The target is a plasmid stabilization protein from the DPANN group.

Target sequence: MYNIHWEEKALHELEKLDSKVSSRIFKKVESLKEGLHLSDIKRLKNSDYFRLRVGDYRIIFSFEDNTITVWKVGHRNHIYDRI

Starting nanobody sequence: QVQLVETGGGLVQAGGSLRLSCAASGNTSGIDQMGWFRQAPGKQRELVAAILPGGLTNYADSVKGRFTISRDNTKGSVYLQMNSLKPEDTAVYYCAAVVHYSDDWNTTYWGRGTQVTVSS

Folding the sequences together gives this model.
């Protein structure tokens, strides 16, 4: 139903992670099309961005025109330091 | 604390329509995700539809094309328009709202439920 677009930087960040962790993140992001675990999604304050929680990791995404765009992937301790 | 009250349930013939409403009260400013779940006797509670403040919606496959979720962010209200109802849609429907207290802590609040019965 929804299209998922991965920005090049976000894919690079994903690929740097341990393969087990990156696979979990990729599957969870793909599940956004189905949307069944919404307690892991939070709107970022004063923005049109959301974060998806996967264990200790966060995925920053936006939604517009039936497309989910993934902007960043990172550890919860650092993801918010760089916007 | 958030309190949720569902209205709009009832008995309807197959093929009919119902509109469920959920009113939130209490400290509603922290509500993020809202949704509808349902539970039929002897079955597990299942997600029916969910909606984010920005309008992203998700539906269970069994209801896609028939049910529509919407929300009023200013009131903290969520609605479920149910069309083309089938006997298998018979269940207690629960409103749910997620409040995030931190990046790692959230709580889901539930309404008491409203019965929907679809007769053949």

Every structure and binding outcome here is a computational estimate, and none has been measured.

Would dropping V98Y/D103I from consideration mean missing a better predicted binder? Both swaps lie in CDR3 of the starting nanobody, which cannot be placed reliably enough to say what the old residues touch. No, drop it; predicted binding declines. The new design cannot be placed either, so there are no contacts to explain why.

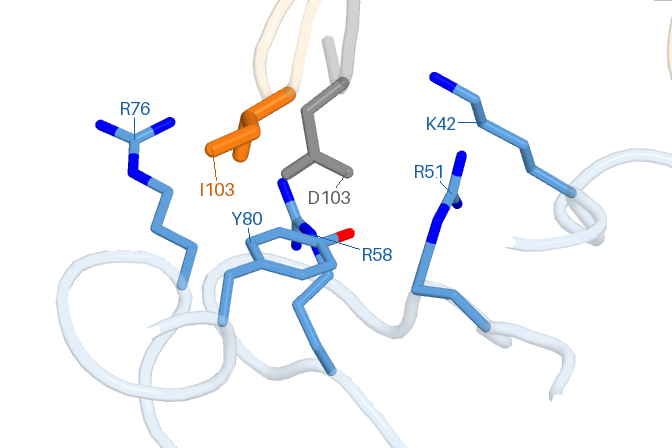
D103I near target K42, R51, R58, R76 and Y80, with the old side chain in gray, the new one in orange and target residues in blue. Here and below, any dashes link polar atoms that lie close in one sampled model; the text goes by what most predictions agree on, which may be fewer bonds.

Does L52Y/L56F, replacing two CDR2 leucines whose contacts are unknown, make the modelled association less stable? No, it becomes more stable, and this design becomes the parent sequence for the next swaps. A definite pose appears, with binder Y52 against target L36, I41 and F50, and binder F56 against target L36, F50, F61 and F63. Broad aromatic rings plausibly cover this hydrophobic patch better than leucines, though neither swap can be credited alone.

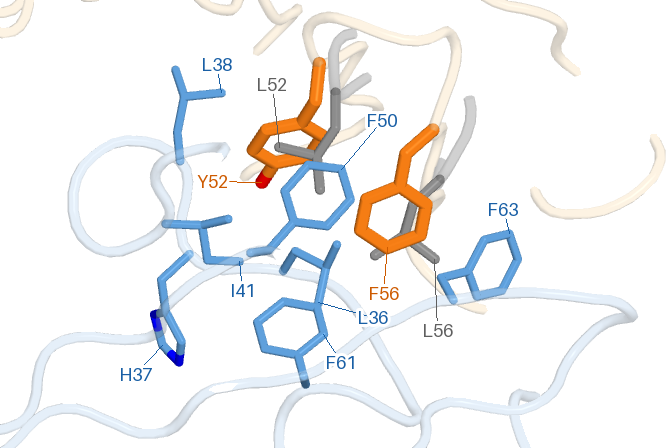
L52Y/L56F with target L36, H37, L38, I41, F50, F61 and F63.

In CDR1, binder G35 just grazes target L38. Is G35Q favourable or unfavourable for predicted binding? Strongly unfavourable. The complex loses its reliable pose, perhaps because a glutamine side chain finds no room where glycine has only a hydrogen.

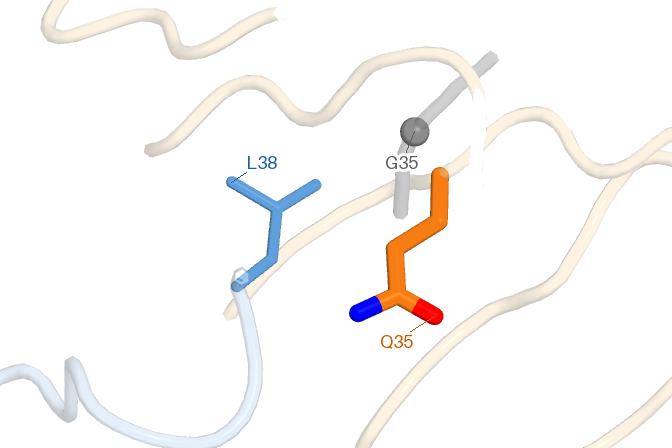
G35Q beside target L38.

Binder F56 rests on target L36, F50, F61 and F63, while D104 in CDR3 forms salt bridges with target R58 and R76. Would passing over F56D/D104N cost us a better binder? No, expected binding falls, and the parent sequence stays. No dependable pose remains. Putting a charge on a hydrophobic patch and removing one beside arginines could each hurt, but their effects cannot be separated here.

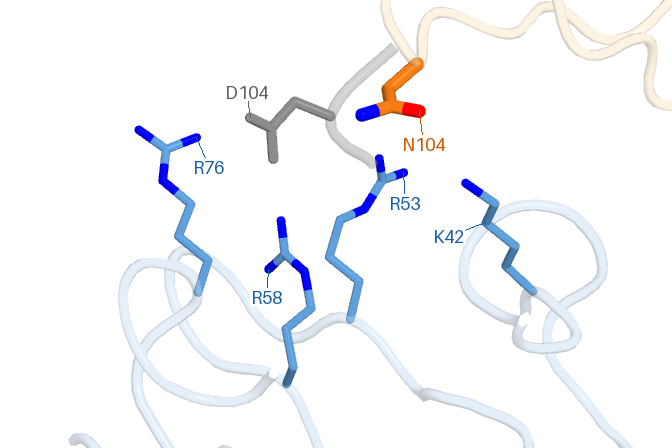
D104N laid onto the parent sequence's pose, near target K42, R53, R58 and R76.

Binder Q33 in CDR1 hydrogen bonds to the backbone of target L38 and I41 and leans on L38. Does Q33N destabilize the modelled complex? No, it stabilizes it, and the swap joins the parent sequence. Asparagine makes the same contacts, so they do not explain the gain. Its shorter side chain may simply hold the amide in place with less flexibility to give up.

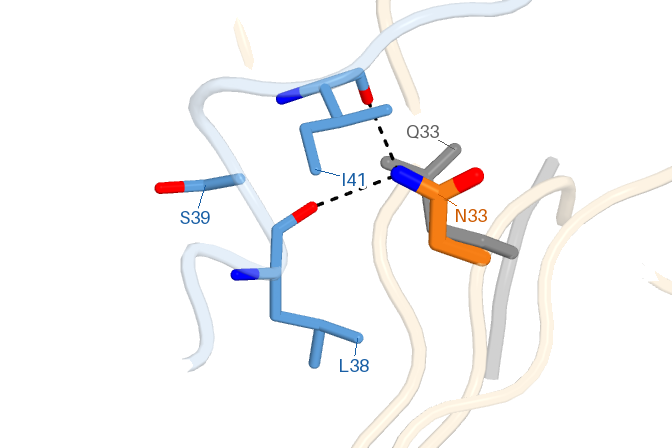
Q33N with target L38, S39 and I41.

Binder G54 in CDR2 only brushes target R43. Does G54L help or hinder predicted binding? It helps, and is carried forward. The leucine lies against target R43, D48 and F50, and neighbouring binder P53 now reaches that phenylalanine too, while binder N58 shifts from target L36 to E34. The added side chain probably fills space at the edge of the hydrophobic patch.

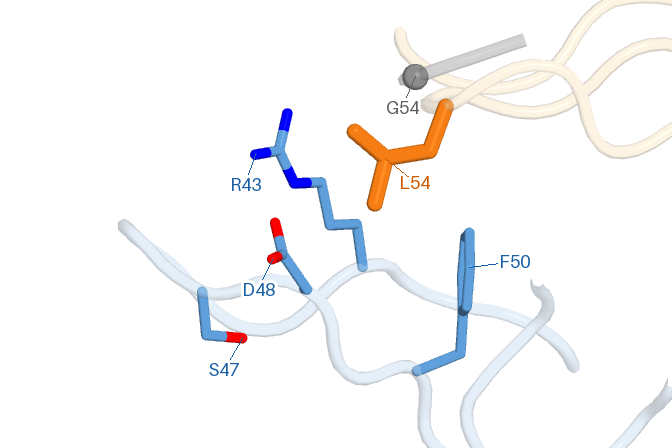
G54L with target R43, S47, D48 and F50.

Binder N33 holds the backbone of target L38 and I41, and binder D104 pairs with target R58 and R76. If we discard N33Q/D104W, do we lose a better binder? No, predicted binding drops sharply. The pose becomes uncertain. This design both reverses a helpful swap and sets a bulky, uncharged ring beside the arginines, so both changes may contribute.

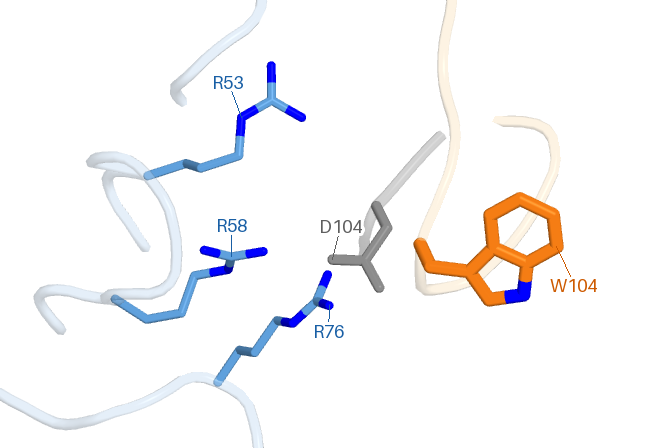
D104W laid onto the parent sequence's pose, near target R53, R58 and R76.

Binder M34 in CDR1 scarcely meets target L38, while H100 in CDR3 hydrogen bonds to the backbone of target S39 and rests on K42. Is the computed association less stable with M34V/H100F? No, it is more stable, and both swaps enter the parent sequence. Binder V34 remains marginal to the interface, and F100 lies against target S39 and K42 without the hydrogen bond. The ring may suit the lysine's hydrocarbon stem, but an indirect benefit from the valine is also possible.

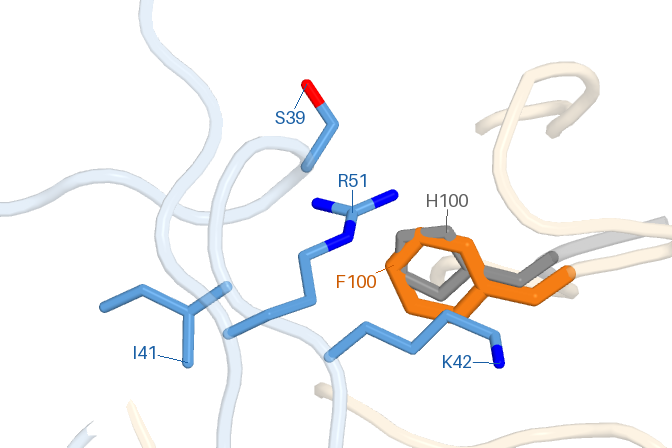
H100F with target S39, I41, K42 and R51.

With binder F100 now against target S39 and K42, is F100I favourable or unfavourable? Neither; the prediction looks neutral, and the parent sequence keeps phenylalanine. Isoleucine loses target S39 but stays on K42 and adds a hydrogen bond to it through its own backbone. Binder D32 gains a salt bridge to that lysine and binder D103 a backbone hydrogen bond to target R53, while binder D104 loses its packing against target R76. These gains and losses may cancel.

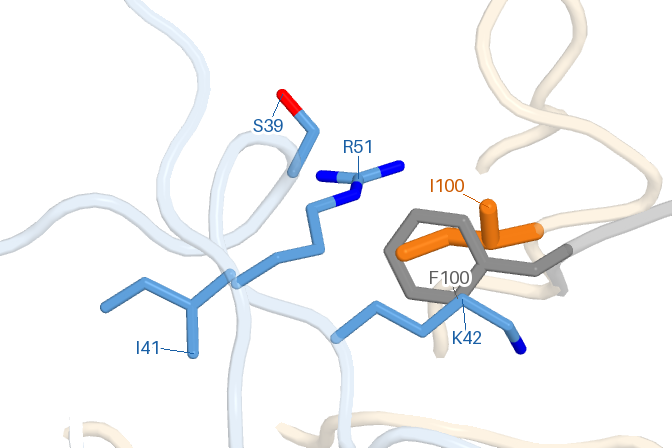
F100I with target S39, I41, K42 and R51.

In CDR2, binder L54 touches target R43, D48 and F50, and binder N58 hydrogen bonds to the backbone of target L32 and touches L36. Would leaving out L54E/N58G mean missing a better binder? No, it is predicted to bind about the same, so the parent sequence stands. The glutamate forms a salt bridge with target R43 but sits near the negative D48, so repulsion may offset attraction. The glycine skims target E34, G35 and L36, and binder Y52 and F56 pick up further contacts.

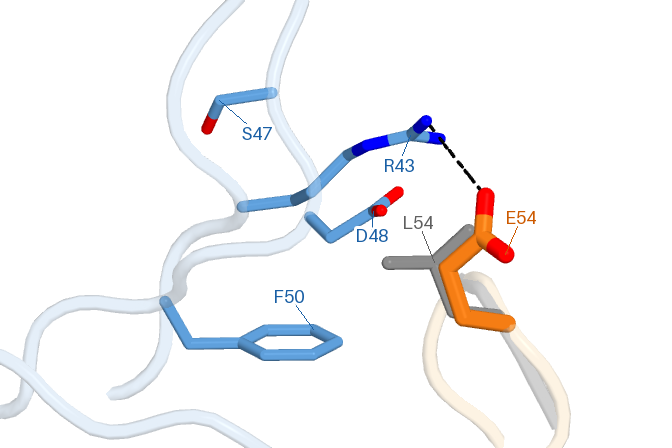
L54E with target R43, S47, D48 and F50.

Binder D103 in CDR3 forms salt bridges with target R51 and R58 and hydrogen bonds to Y80. Does D103Y make the modelled association less stable? Yes, much less. The tyrosine meets target K42, L44 and Y80 and bonds to the backbone of K45, but the aspartate's salt bridges vanish, as does the one from binder D104 to target R76. Extra packing seems a poor substitute for negative charge among these arginines.

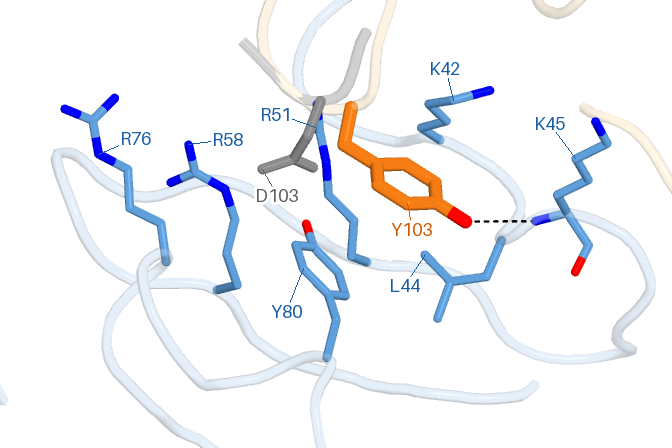
D103Y with target K42, L44, K45, R51, R58, R76 and Y80.

Binder Y52 now sits on target L38 and I41, and binder L54 on target R43, D48 and F50. Does Y52F/L54K work for or against predicted binding? Heavily against. The phenylalanine keeps the tyrosine's packing, whereas the lysine pairs with target D48 but leaves F50 and lies close to the positive R43. Repulsion and lost hydrophobic contact are likely causes, though the missing tyrosine hydroxyl may matter too.

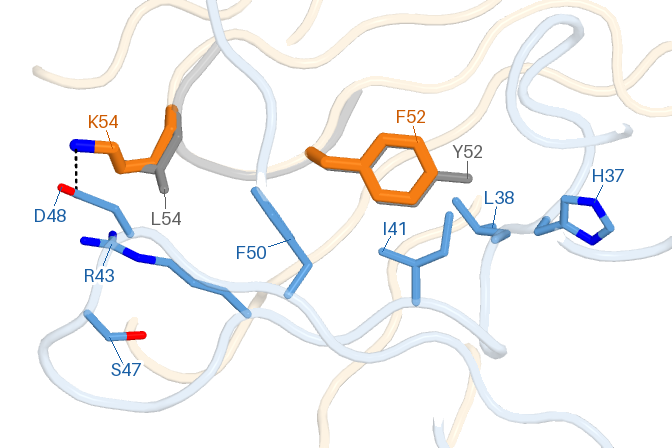
Y52F/L54K with target H37, L38, I41, R43, D48 and F50.

Binder G35 lies just within reach of target L38, and binder F100 covers target S39 and K42. Would we overlook a better binder by setting G35F/F100W aside? No, computed binding is far weaker. The nanobody can no longer be placed with confidence. Both swaps add bulk, and the earlier G35Q result makes crowding at binder position 35 a reasonable suspect.

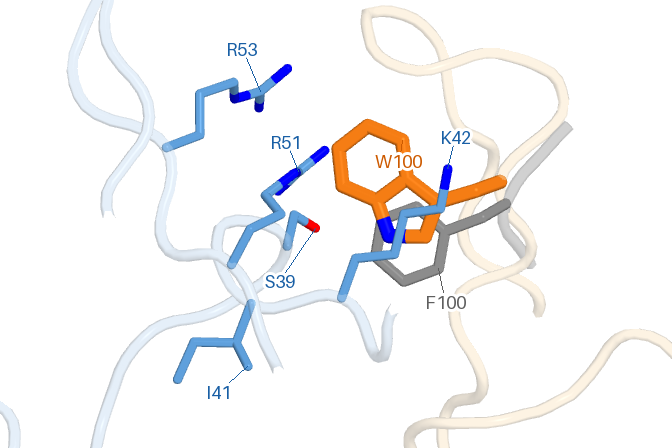
F100W with target S39, I41, K42, R51 and R53.

Does G35S, at the same glycine bordering target L38, loosen the modelled association? Yes, it becomes less stable. Serine itself hardly touches that leucine, but its surroundings shift: binder Y52 and V98 lose their packing against it, and binder N33 loses its bond to target I41. New contacts from binder D32, L47 and Y52 apparently do not compensate, suggesting that even a small side chain here disturbs the fit.

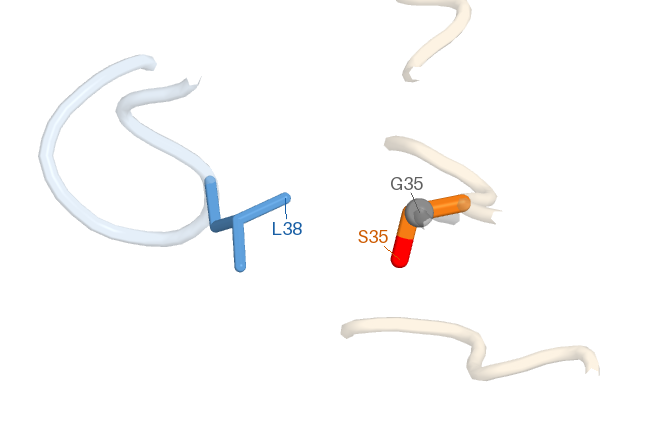
G35S beside target L38.

Binder N33 hydrogen bonds to the backbone of target L38 and I41. Is N33Y favourable or unfavourable for expected binding? Very unfavourable. The tyrosine still touches target L38, but the hydrogen bonds are gone. This stretch of exposed backbone seems to need a compact amide partner more than a large ring.

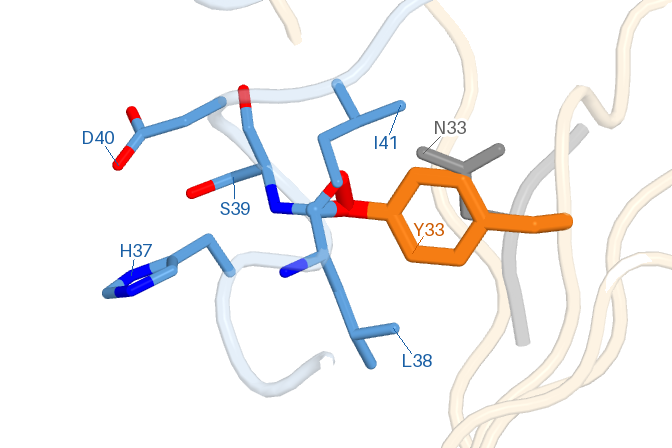
N33Y with target H37, L38, S39, D40 and I41.

Binder F56 now nestles among target Y2, F50, F61, F63 and I68, and binder F100 lies on target S39 and K42. Would dropping F56K/F100Q forfeit a better binder? No, predicted binding is about level, and the parent sequence is unchanged. The lysine keeps contact with target F50 and F63, presumably through its hydrocarbon stem, while the glutamine stays on target K42 and bonds to the backbone of I41. Both swaps may be tolerated, or one may mask the other's cost.

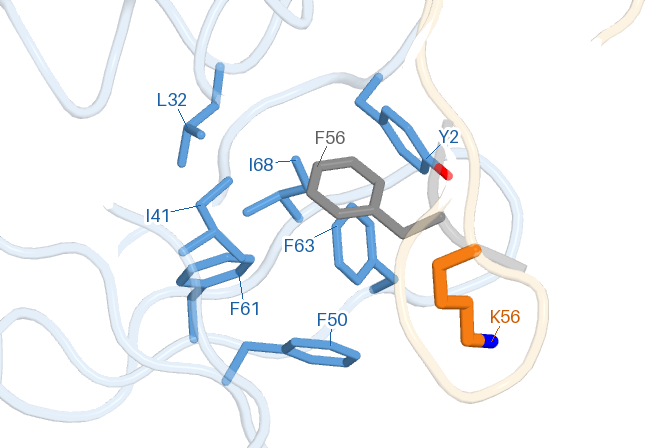
F56K with target Y2, L32, I41, F50, F61, F63 and I68.

Return to binder D103, paired with target R51 and R58 and hydrogen bonded to Y80. Does D103W destabilize the predicted complex? Yes, greatly. Tryptophan lies against target L44, R51 and Y80 and preserves the hydrogen bonds to R51 and Y80, but it cannot form salt bridges. As with tyrosine, lost charge is the likely cause, perhaps compounded by bulk.

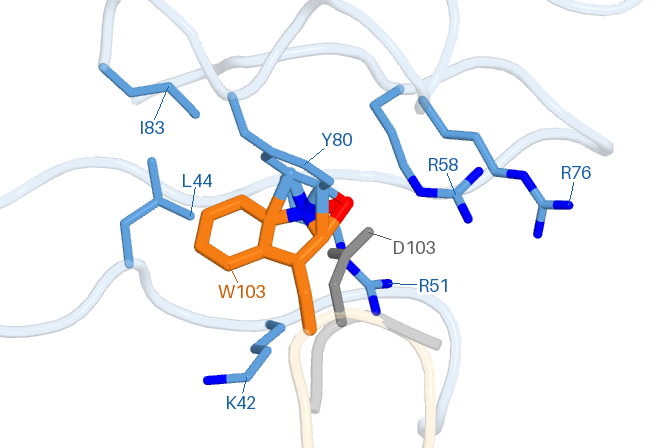
D103W with target K42, L44, R51, R58, R76, Y80 and I83.

Binder P53 in CDR2 rests against target R43 and F50. Is P53V good or bad for modelled binding? Bad, by a wide margin. Valine touches the same residues, so its own contacts do not explain the fall. Neighbouring binder Y52 loses its packing against target L38, hinting that proline's rigidity helps shape the loop.

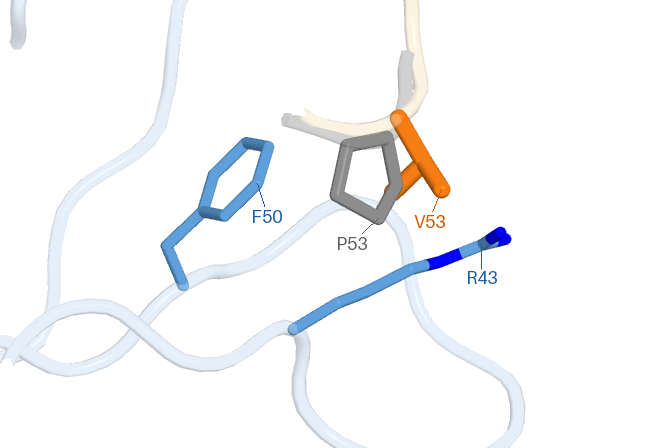
P53V with target R43 and F50.

Binder N58 bonds to the backbone of target L32 and touches L36. Would dropping the single swap N58G mean missing a better binder? Yes, keep it; predicted binding improves, and it joins the parent sequence. Glycine only grazes target E34, G35 and L36, but binder Y59 gains a backbone-to-backbone hydrogen bond with target E34, and binder Y52 and F56 reach target G35 and I41 respectively. Removing the side chain probably lets the chains draw closer. Since L54E/N58G is neutral on the same parent sequence, the glutamate there appears to cancel this benefit.

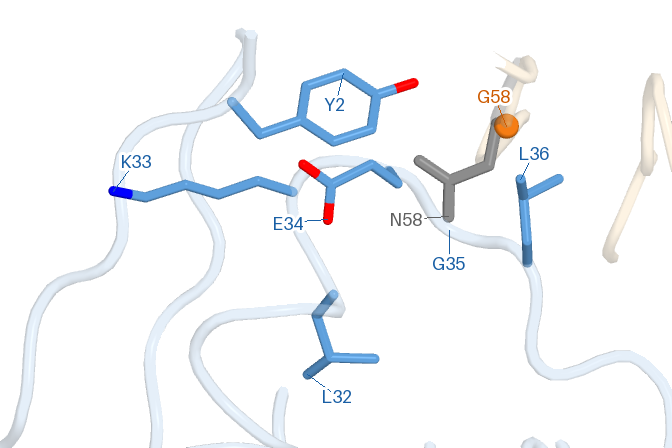
N58G with target Y2, L32, K33, E34, G35 and L36.

The best design overall carries Q33N/M34V/L52Y/G54L/L56F/N58G/H100F. It has a confidently modelled interface and is predicted to bind far better than the starting nanobody.

Final sequence: QVQLVETGGGLVQAGGSLRLSCAASGNTSGIDNVGWFRQAPGKQRELVAAIYPLGFTGYADSVKGRFTISRDNTKGSVYLQMNSLKPEDTAVYYCAAVVFYSDDWNTTYWGRGTQVTVSS

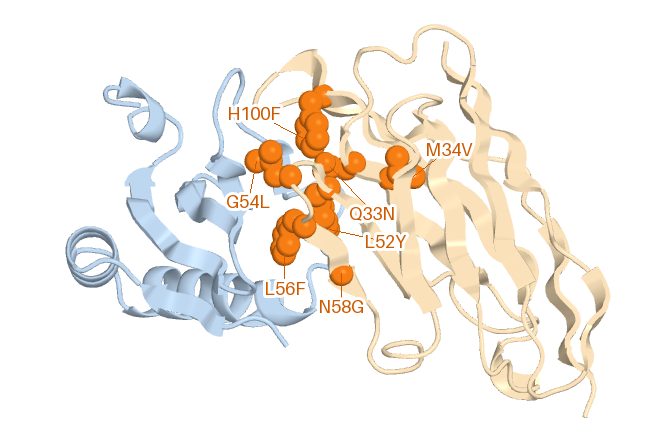
The whole final complex, with the target in pale blue, the binder in pale orange and the side chains that differ from the start as orange spheres.

What, then, does this target want from a binder? The predictions favour a largely hydrophobic CDR2, with Y52 on target L38 and I41, a proline at 53, L54 on target R43, D48 and F50, and F56 among target Y2, I41, F61, F63 and I68. Glycine at binder position 58 seems to let the backbones meet. In CDR1 they favour asparagine at 33, bonding to the backbone of target L38 and I41, and glycine at binder position 35. In CDR3 they favour the acidic D103 and D104, facing target R51, R58 and R76, with the clearer evidence for D103. Binder position 100 is more forgiving, with phenylalanine and isoleucine doing about equally well against target K42, and lysine at binder position 56 is tolerated alongside glutamine at 100.

On the binder, the predictions argue against adding a side chain at 35, putting a large ring at 33, trading proline 53 for valine, or replacing the CDR3 aspartates with aromatics. Charge of either sign at 54 also looks unhelpful, probably because target R43 and D48 each repel what the other attracts.